Target, an acyl carrier protein from an unclassified Pseudoclavibacter (possibly a single domain of it): MTQATRSAIQASLIELVQDEFLDGDEELTHETPLLEWGVLKSIELTRLVNFIETEYRVRVPAEAVIAENMRDINAISSLVENLLAVPASK

Starting antibody Fv: VH: QVQLQQWGAGLLKPSETLSLTCAVYGGSSRGTHWSWIRQPPGKGLEWIGEIEDDGTTDYNPSLKSRVTISVDTSKNQFSLKLSSVTAADTAVYYCARVIYLGTVKAIVNWGQGTLVTVSS VL: DVVMTQSPLSLPVTPGEPASISCRSSQSLVAFRGKNYLDWYLQKPGQSPQLLIYLASNRFSGVPDRFSGSGSGTDFTLKISRVEAEDVGVYYCMQKLFLPPTFGQGTKVEIK

This is the structural model for those sequences.
């Protein structure tokens, strides 16, 4: 299995947040400050983590759910890429 | 109208480092990502990598140990370095502009290409 | 790497004739919300590639409506309803779901 591209990861995350957290508001970009604007509260973060784990078959460590990683789509995408790239505990 | 112009040395010996630069004219670099793609003579296209506006890079795993893509936002330029070249690296090299079409990125504007030949 | 296989590799056509190009991927390209991460490019003689279709079926701005893309999963098709002389060149499909993005080997369309 090959790793998903960053572009594909970003697109899926934008669609998740736009369509499922914001009721189809189409004005998100990869730079929209999701935490600062209150888009990602505790319920949304739980759903986001579940989506990432299910879609990409990775485990998101609890310590990774921090502001630096969840700030915007760019940060979340980098977290997902890092989790996919780690040849961890095979 | 966005245009890309590329330059760099076109003839290398094995073990040298390929170095190409691409300049962007007629558009903003904000929200724009950049890519390098190559095409060996008579062959298909191969994606080399991409750099985002924040400096984040994504490389073809087959080239990752030898490739560096960088951006100079003050000059509106981005570059490719590919170290330790061999004859297999002979190709036309394209720089390209990557933009968002809706939620997805796509490679849209391509430079004219630079033939790089690696010979003994 | 995901292998993209095009057929035919050479497609001689008569102007006004329809043309159809097949692209098959070694892995499914469908992802979240049913999107198919497959783009089509045309490289005209002596030119750089140009984007025709993105996400399997969306025409890029300025692309004539005689071009259409279809397909899902592993099987994709580019159709030209009436080939014109300016449509000659090499057509490539590209997947962008998996790293690295990969291209098909190309289909050369030429006037016979």
């Amino acid at each position: 299995m090959t790793q998903a591209t960053r572009s594909a990861i970003q697109a899926s995350l934008i669609e998740l947040v736009q369509d499922e957290f914001l009721d189809g508001d189409e004005e998100l970009t990869h730079e929209t400050p999701l935490l600062e604007w209150g888009v990602l509260k505790s319920i949304e973060l739980t759903r986001l983590v579940n989506f990432i784990e299910t879609e990409y078959r990775v485990r998101v460590p609890a310590e990774a759910v921090i502001a630096e990683n969840m700030r915007d789509i760019n940060a979340i995408s980098s977290l997902v890429e890092n989790l996919l790239a780690v040849p961890a505990s095979k | 109208q966005v245009q890309l112009q590329q330059w760099g040395a076109g003839l290398l010996k094995p073990s040298e480092t390929l170095s190409l630069t691409c300049a962007v004219y007629g558009g903003s670099s904000r929200g724009t990502h950049w890519s390098w793609i190559r095409q060996p003579p008579g062959k298909g296209l191969e994606w080399i990598g991409e750099i985002e506006d924040d400096g984040t890079t994504d490389y073809n795993p087959s080239l990752k140990s030898r490739v560096t893509i960088s951006v100079d936002t003050s000059k509106n330029q981005f570059s490719l370095k590919l170290s330790s070249v061999t004859a297999a690296d002979t190709a036309v090299y394209y720089c390209a502009r990557v933009i968002y079409l809706g939620t997805v990125k796509a490679i849209v504007n391509w430079g004219q290409g630079t033939l790089v030949t690696v010979s003994s | 790497d995901v292998v993209m296989t095009q057929s035919p590799l050479s497609l001689p056509v008569t102007p006004g004739e329809p043309a159809s190009i097949s692209c098959r991927s070694s892995q499914s390209l469908v992802a979240f919300r049913g999107k198919n991460y497959l783009d089509w490019y045309l490289q005209k003689p002596g030119q750089s590639p140009q984007l025709l279709i993105y996400l399997a079926s969306n025409r890029f701005s300025g692309v004539p409506d005689r071009f259409s893309g279809s397909g899902s999963g592993t099987d994709f098709t580019l159709k030209i309803s009436r080939v014109e002389a300016e449509d000659v060149g090499v057509y490539y499909c590209m997947q962008k779901l998996f790293l690295p993005p990969t291209f098909g080997q190309g289909t050369k369309v030429e006037i016979k």

The site comprises the target's N-terminal residues Thr2 to Thr5, the helix from Arg6 to Glu20, the loop from Thr29 to Thr32, and Phe51, Glu55, Asn74 and Glu81 in other helices. Antibody residues are marked VH or VL and numbered sequentially along each chain; unmarked residues belong to the target.

Every structure and effect described here is computed rather than measured. Each mutant is compared with the parent sequence, the best design up to that point.

## Mutant 1

VH aspartate 58, in CDR-H2 near the like-charged Glu81, is changed to tyrosine. Predicted binding is much weaker. The mutant cannot be placed reliably on the target, and the starting contacts do not explain why removing an apparent repulsion costs so much.

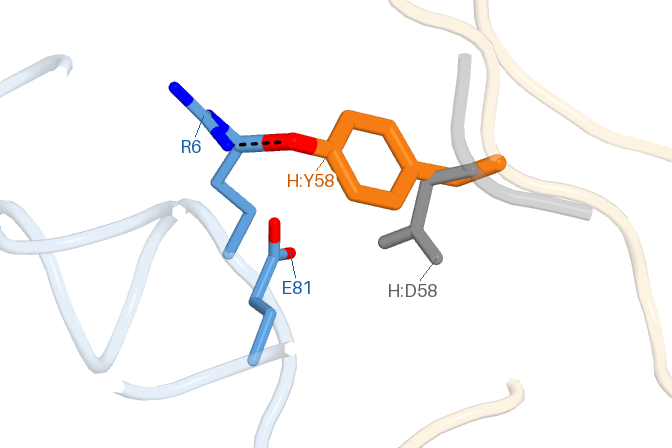
VH aspartate 58 to tyrosine near Arg6 and Glu81, with the old side chain gray, the new one orange and target residues blue. Each close-up shows one of several predicted models, with close polar atoms joined by dashes; some don't hold up in repeat predictions, and the text doesn't count them.

## Mutant 2

Three VL changes are combined: arginine 33 to tyrosine, lysine 96 to arginine and leucine 99 to phenylalanine. VL Arg33, in CDR-L1, forms salt bridges with Asp19 and Glu20. In CDR-L3, VL Lys96 and Leu99 hydrogen-bond through their backbones to Thr5 and Gln3, respectively.

The combination is expected to reduce affinity sharply, and no dependable pose emerges. Losing a positive charge beside the acidic helix is a plausible cause, but the changes cannot be separated.

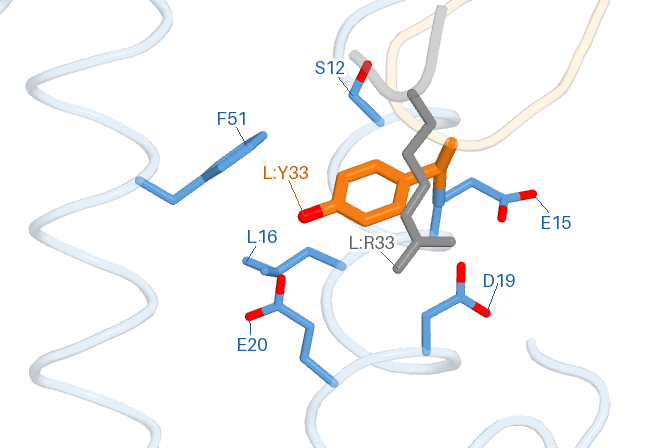
VL arginine 33 to tyrosine, with Glu15, Asp19 and Glu20.

## Mutant 3

VH aspartate 58, the neighbor of Glu81, is changed to valine. Predicted binding is weaker, and the pose is uncertain. Since both an aromatic and a small hydrophobic replacement fare poorly, the carboxylate may be useful here, perhaps because the basic Arg6 lies nearby.

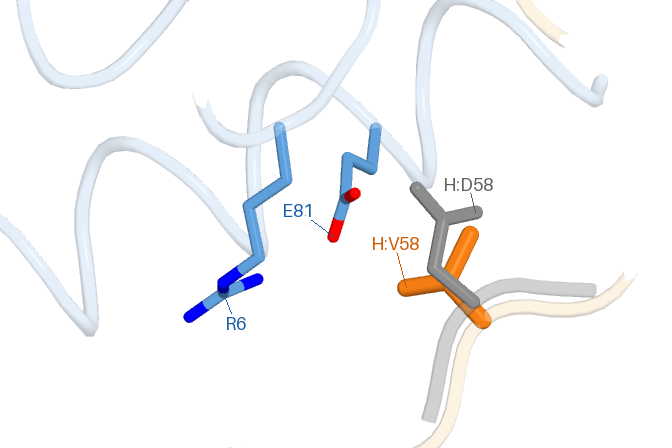
VH aspartate 58 to valine, with Arg6 and Glu81.

## Mutant 4

VL leucine 97, which shares a backbone hydrogen bond with Thr5, is changed to asparagine. This is expected to reduce affinity greatly. No binding mode is well defined. Asparagine could make the same backbone bond, so the leucine side chain may serve to hold CDR-L3 in shape.

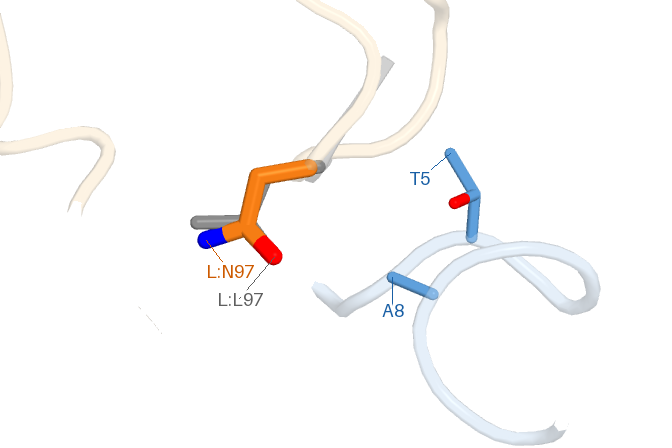
VL leucine 97 to asparagine, with Thr5 and Ala8.

## Mutant 5

VH histidine 33, in CDR-H1, only grazes His30 and is changed to asparagine. The change is expected to enhance affinity, and the mutant becomes the parent sequence.

The asparagine lies loosely against Ser7 and His30, while its surroundings rearrange. VH Glu50 gains a hydrogen bond to Ser7, and VH Tyr100 trades its Gln10 bond and His30 packing for packing against Ile14 and Thr29. VH Lys105 stops packing against Ser7. The benefit is probably indirect, with removal of the ring letting neighboring residues settle.

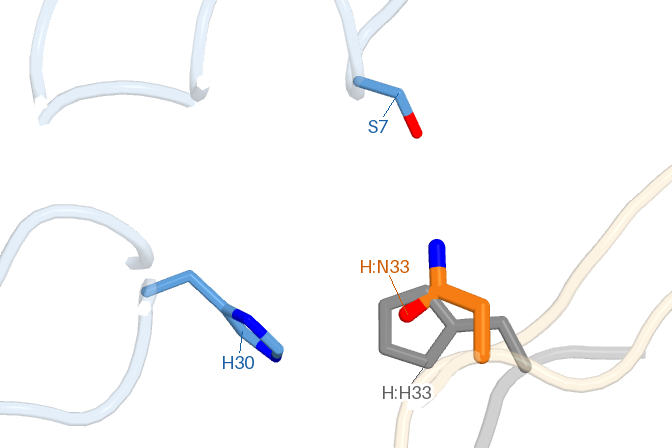
VH histidine 33 to asparagine, with Ser7 and His30.

## Mutant 6

VL phenylalanine 32, which rests against Ser12, Glu15, Leu16 and Phe51, is changed to tyrosine. Predicted binding is essentially unchanged, and the parent sequence is kept. The ring retains its packing and the hydroxyl adds a hydrogen bond to Glu20, which may only repay the cost of displacing water.

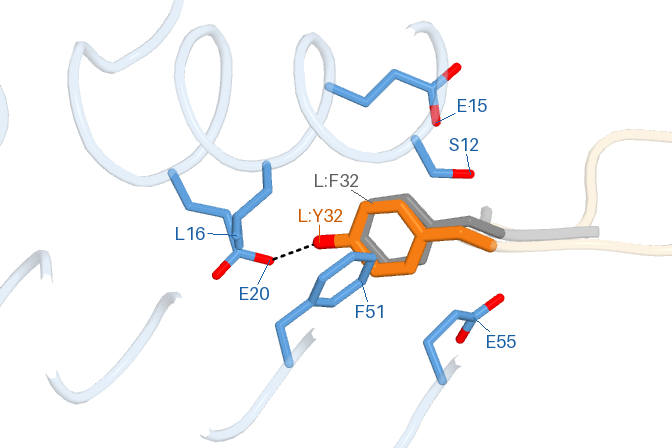
VL phenylalanine 32 to tyrosine, with Leu16, Glu20 and Phe51.

## Mutant 7

The VL changes here are lysine 35 to glutamate, phenylalanine 98 to asparagine and leucine 99 to proline. VL Lys35 forms a salt bridge with Glu15, VL Phe98 lies against Thr2, and VL Leu99 contacts Thr5 and pairs with the Gln3 backbone.

Predicted binding is far weaker, with no trustworthy pose. Glutamate would face a like charge, asparagine offers less packing surface, and proline lacks a backbone amide hydrogen. Any of these could contribute.

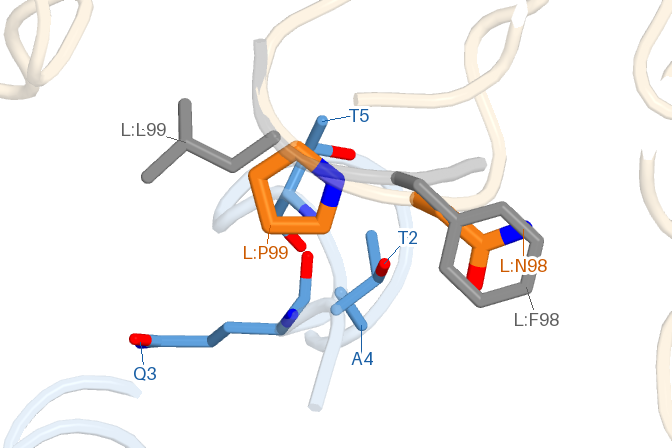
VL leucine 99 to proline and phenylalanine 98 to asparagine, overlaid on the earlier design's pose, with Thr2 to Thr5.

## Mutant 8

VL leucine 97, the backbone partner of Thr5, is changed to lysine. A reduction in affinity is expected. The backbone bond survives, so the listed contacts offer no explanation; a flexible, charged side chain may support the loop less well.

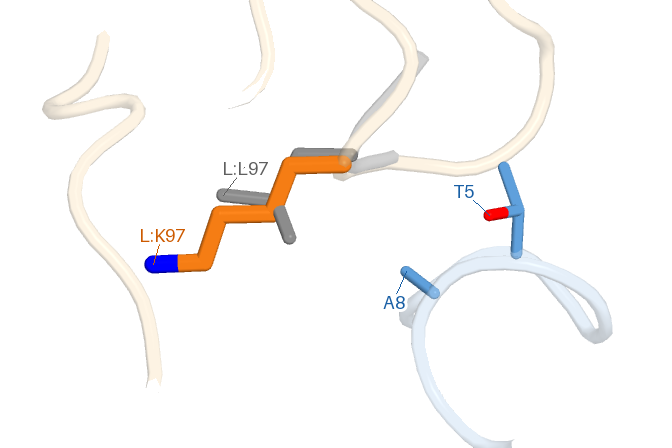
VL leucine 97 to lysine, with Thr5 and Ala8.

## Mutant 9

The same VL leucine 97, bonded to Thr5, is changed to isoleucine. Predicted binding is weaker, although the bond persists and the isoleucine adds packing against Ala8. Together with the asparagine and lysine mutants, this suggests that leucine's particular shape matters and hydrophobicity alone is insufficient.

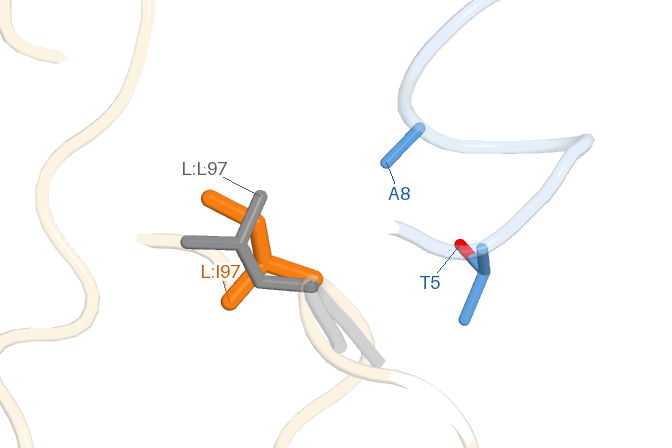
VL leucine 97 to isoleucine, with Thr5 and Ala8.

## Mutant 10

VH asparagine 33, in light contact with Ser7 and His30, is changed to tyrosine. This is expected to reduce affinity.

The tyrosine packs against His30 and hydrogen-bonds to it, but VH Glu50 loses Ser7, and VH Tyr100 returns from Ile14 and Thr29 to Gln10 and His30. The reversal supports the inference that a ring here obstructs a better arrangement of its neighbors.

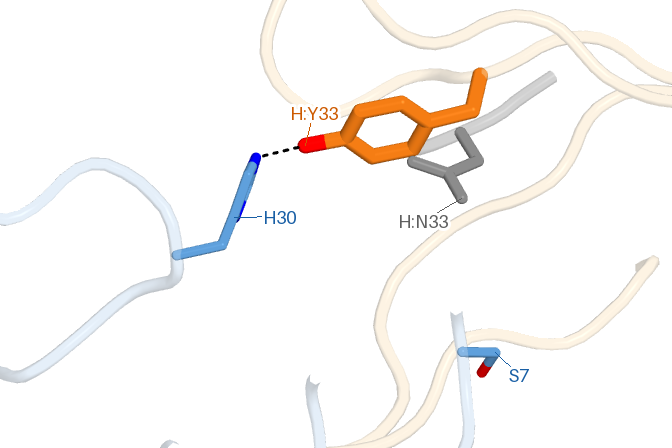
VH asparagine 33 to tyrosine, with Ser7 and His30.

## Mutant 11

VL phenylalanine 32, seated against Ser12, Glu15, Leu16 and Phe51, is changed to leucine. The mutant has weaker predicted binding. Leucine gives up that patch and touches Glu55 instead. Because tyrosine is tolerated, the patch appears to need a broad aromatic face.

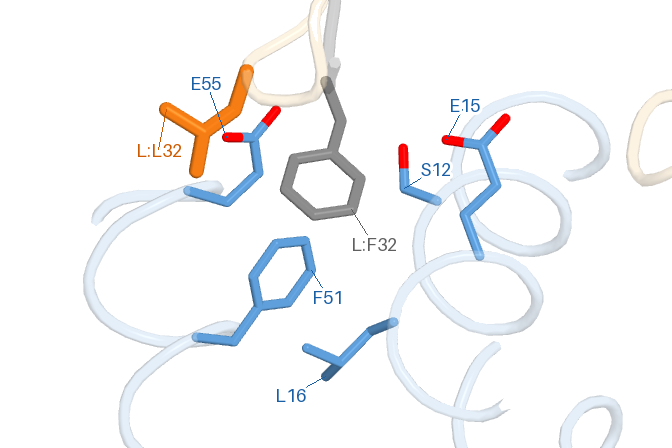
VL phenylalanine 32 to leucine, with Leu16, Phe51 and Glu55.

## Mutant 12

VH lysine 105, in CDR-H3, now only brushes Ser7, Gln10 and His30, and is changed to histidine. Predicted binding is stronger, and the change is carried forward. The histidine hydrogen-bonds to Ser7, and VH Tyr100 regains packing against His30. A shorter, more rigid polar side chain may suit this largely uncharged spot.

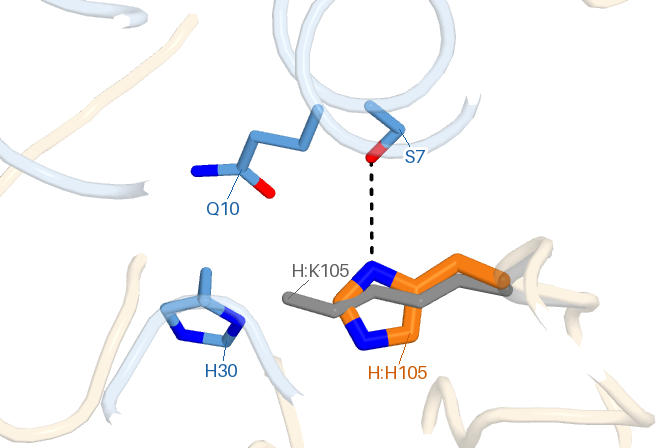
VH lysine 105 to histidine, with Ser7, Gln10 and His30.

## Mutant 13

VH glycine 31 to arginine and VH glutamate 52 to serine accompany VL phenylalanine 98 to leucine. The glycine skims the Thr29 to Glu31 loop, and the phenylalanine packs against Thr2. The glutamate forms a salt bridge with Arg6 and hydrogen bonds with Gln10 and Asn74.

A large reduction in affinity is expected. The arginine reaches Thr29 and the leucine keeps Thr2, but the serine makes no stable contact, and VH Glu50 and VH His105 both lose Ser7. Removal of the glutamate's polar network is a likely contributor, though it is not tested alone.

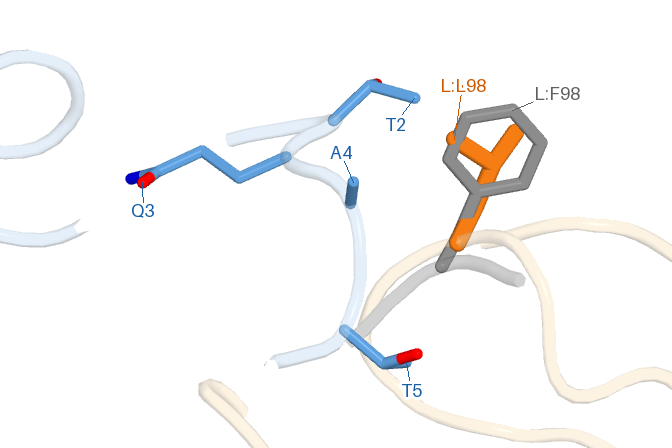
VL phenylalanine 98 to leucine, with Thr2 to Thr5.

## Mutant 14

This mutant combines VH asparagine 33 to aspartate, VH tyrosine 100 to lysine and VL leucine 99 to isoleucine. The asparagine sits lightly against Ser7 and His30. The tyrosine packs against Ile14, Thr29 and His30, hydrogen-bonding to the last, and the leucine contacts Gln3 and Thr5.

Predicted binding is weaker. The aspartate bonds to His30, the lysine bonds to Gln10, and the isoleucine keeps the Gln3 backbone bond. However, VH position 100 and VH Thr103 both lose Ile14, and CDR-H2 loses hydrogen bonds to Arg6 and Asn74. The new polar contacts may not compensate for these losses.

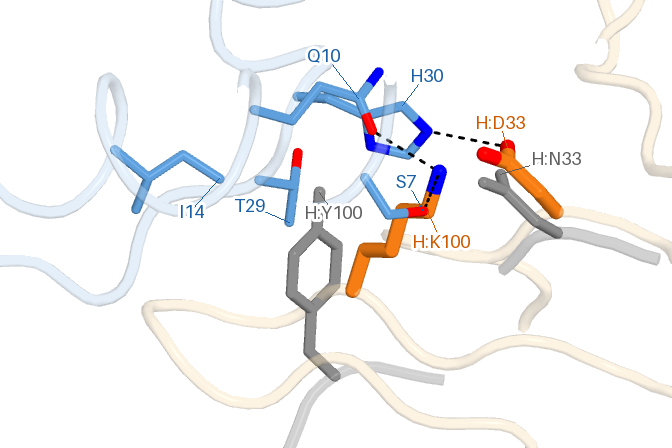
VH tyrosine 100 to lysine and asparagine 33 to aspartate, with Gln10, Ile14 and His30.

## Mutant 15

VH aspartate 54 to threonine is combined with VL arginine 33 to lysine and VL phenylalanine 98 to tyrosine. The aspartate hydrogen-bonds to Asn74, the arginine pairs with Asp19 and Glu20, and the phenylalanine lies against Thr2.

Together these are expected to enhance affinity, and all three enter the parent sequence. The lysine keeps both salt bridges and the tyrosine keeps Thr2, while the threonine only grazes Glu31 and Asn74. Several contacts disappear, including the VH His105 bond to Ser7, so the contacts do not account for the gain. Less negative charge near Glu31 is one possibility.

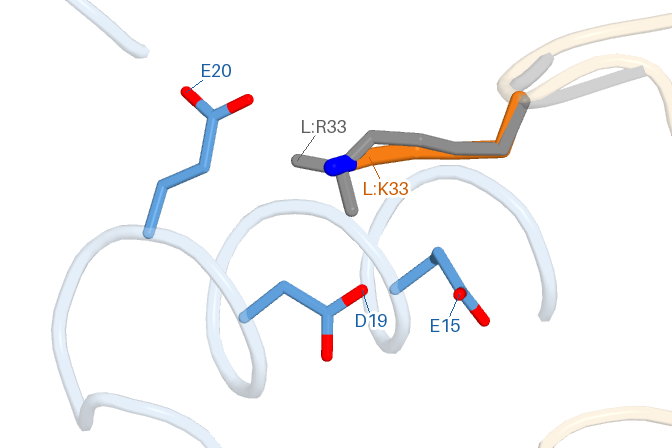
VL arginine 33 to lysine, with Glu15, Asp19 and Glu20.

## Mutant 16

The changes are VH asparagine 33 to serine, VH threonine 103 to methionine and VL lysine 33 to arginine. The asparagine borders Ser7 and His30, the threonine packs against Ile14 and hydrogen-bonds to Glu15, and the lysine pairs with Asp19 and Glu20.

Predicted binding is markedly weaker. The arginine preserves the salt bridges, but the serine barely reaches His30 and the methionine only brushes Gln18. VH Glu50 loses Ser7, and VH Tyr100 leaves Ile14 and Thr29. The VH changes therefore seem the likelier cause, although neither is isolated.

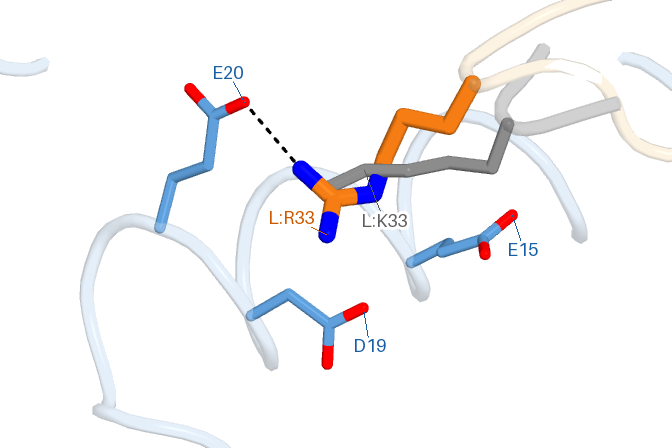
VL lysine 33 to arginine, with Glu15, Asp19 and Glu20.

## Final design and target preferences

Mutant 15 is the best design overall: VH: QVQLQQWGAGLLKPSETLSLTCAVYGGSSRGTNWSWIRQPPGKGLEWIGEIEDTGTTDYNPSLKSRVTISVDTSKNQFSLKLSSVTAADTAVYYCARVIYLGTVHAIVNWGQGTLVTVSS VL: DVVMTQSPLSLPVTPGEPASISCRSSQSLVAFKGKNYLDWYLQKPGQSPQLLIYLASNRFSGVPDRFSGSGSGTDFTLKISRVEAEDVGVYYCMQKLYLPPTFGQGTKVEIK

It carries VH Asn33, Thr54 and His105 with VL Lys33 and Tyr98. Its predicted binding is much stronger than that of the starting Fv, and its interface is modelled with moderate confidence.

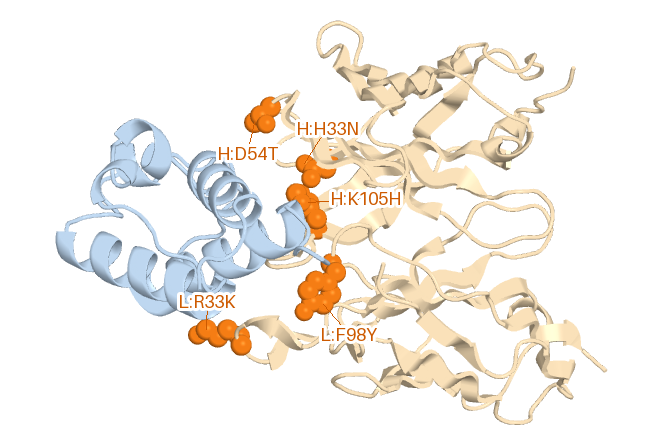
The final complex, with the target pale blue, the antibody pale orange and side chains that differ from the start as orange spheres.

The predictions favor a light chain that meets the acidic Glu15, Asp19 and Glu20 with positive charge at VL 33 and 35, and covers Leu16 and Phe51 with an aromatic ring at VL 32. They also favor CDR-L3 backbone pairing with Gln3 and Thr5, with leucine at VL 97 and an aromatic residue at VL 98 against Thr2.

In the heavy chain, they favor carboxylates at VH 52 and 58 around Arg6, and VH Glu50 bonded to Ser7. VH Tyr100 and Thr103 cover Ile14 and bond to His30 and Glu15, respectively, while asparagine is preferred at VH 33 and histidine at VH 105. Support for VH 52, 100 and 103 and VL 33, 35 and 98 comes only from contacts and combined changes.

The predictions argue against a ring at VH 33, replacing VH Asp58 or VL Leu97, and removing positive charge opposite the acidic helix. An added contact offers little when it displaces those of its neighbors.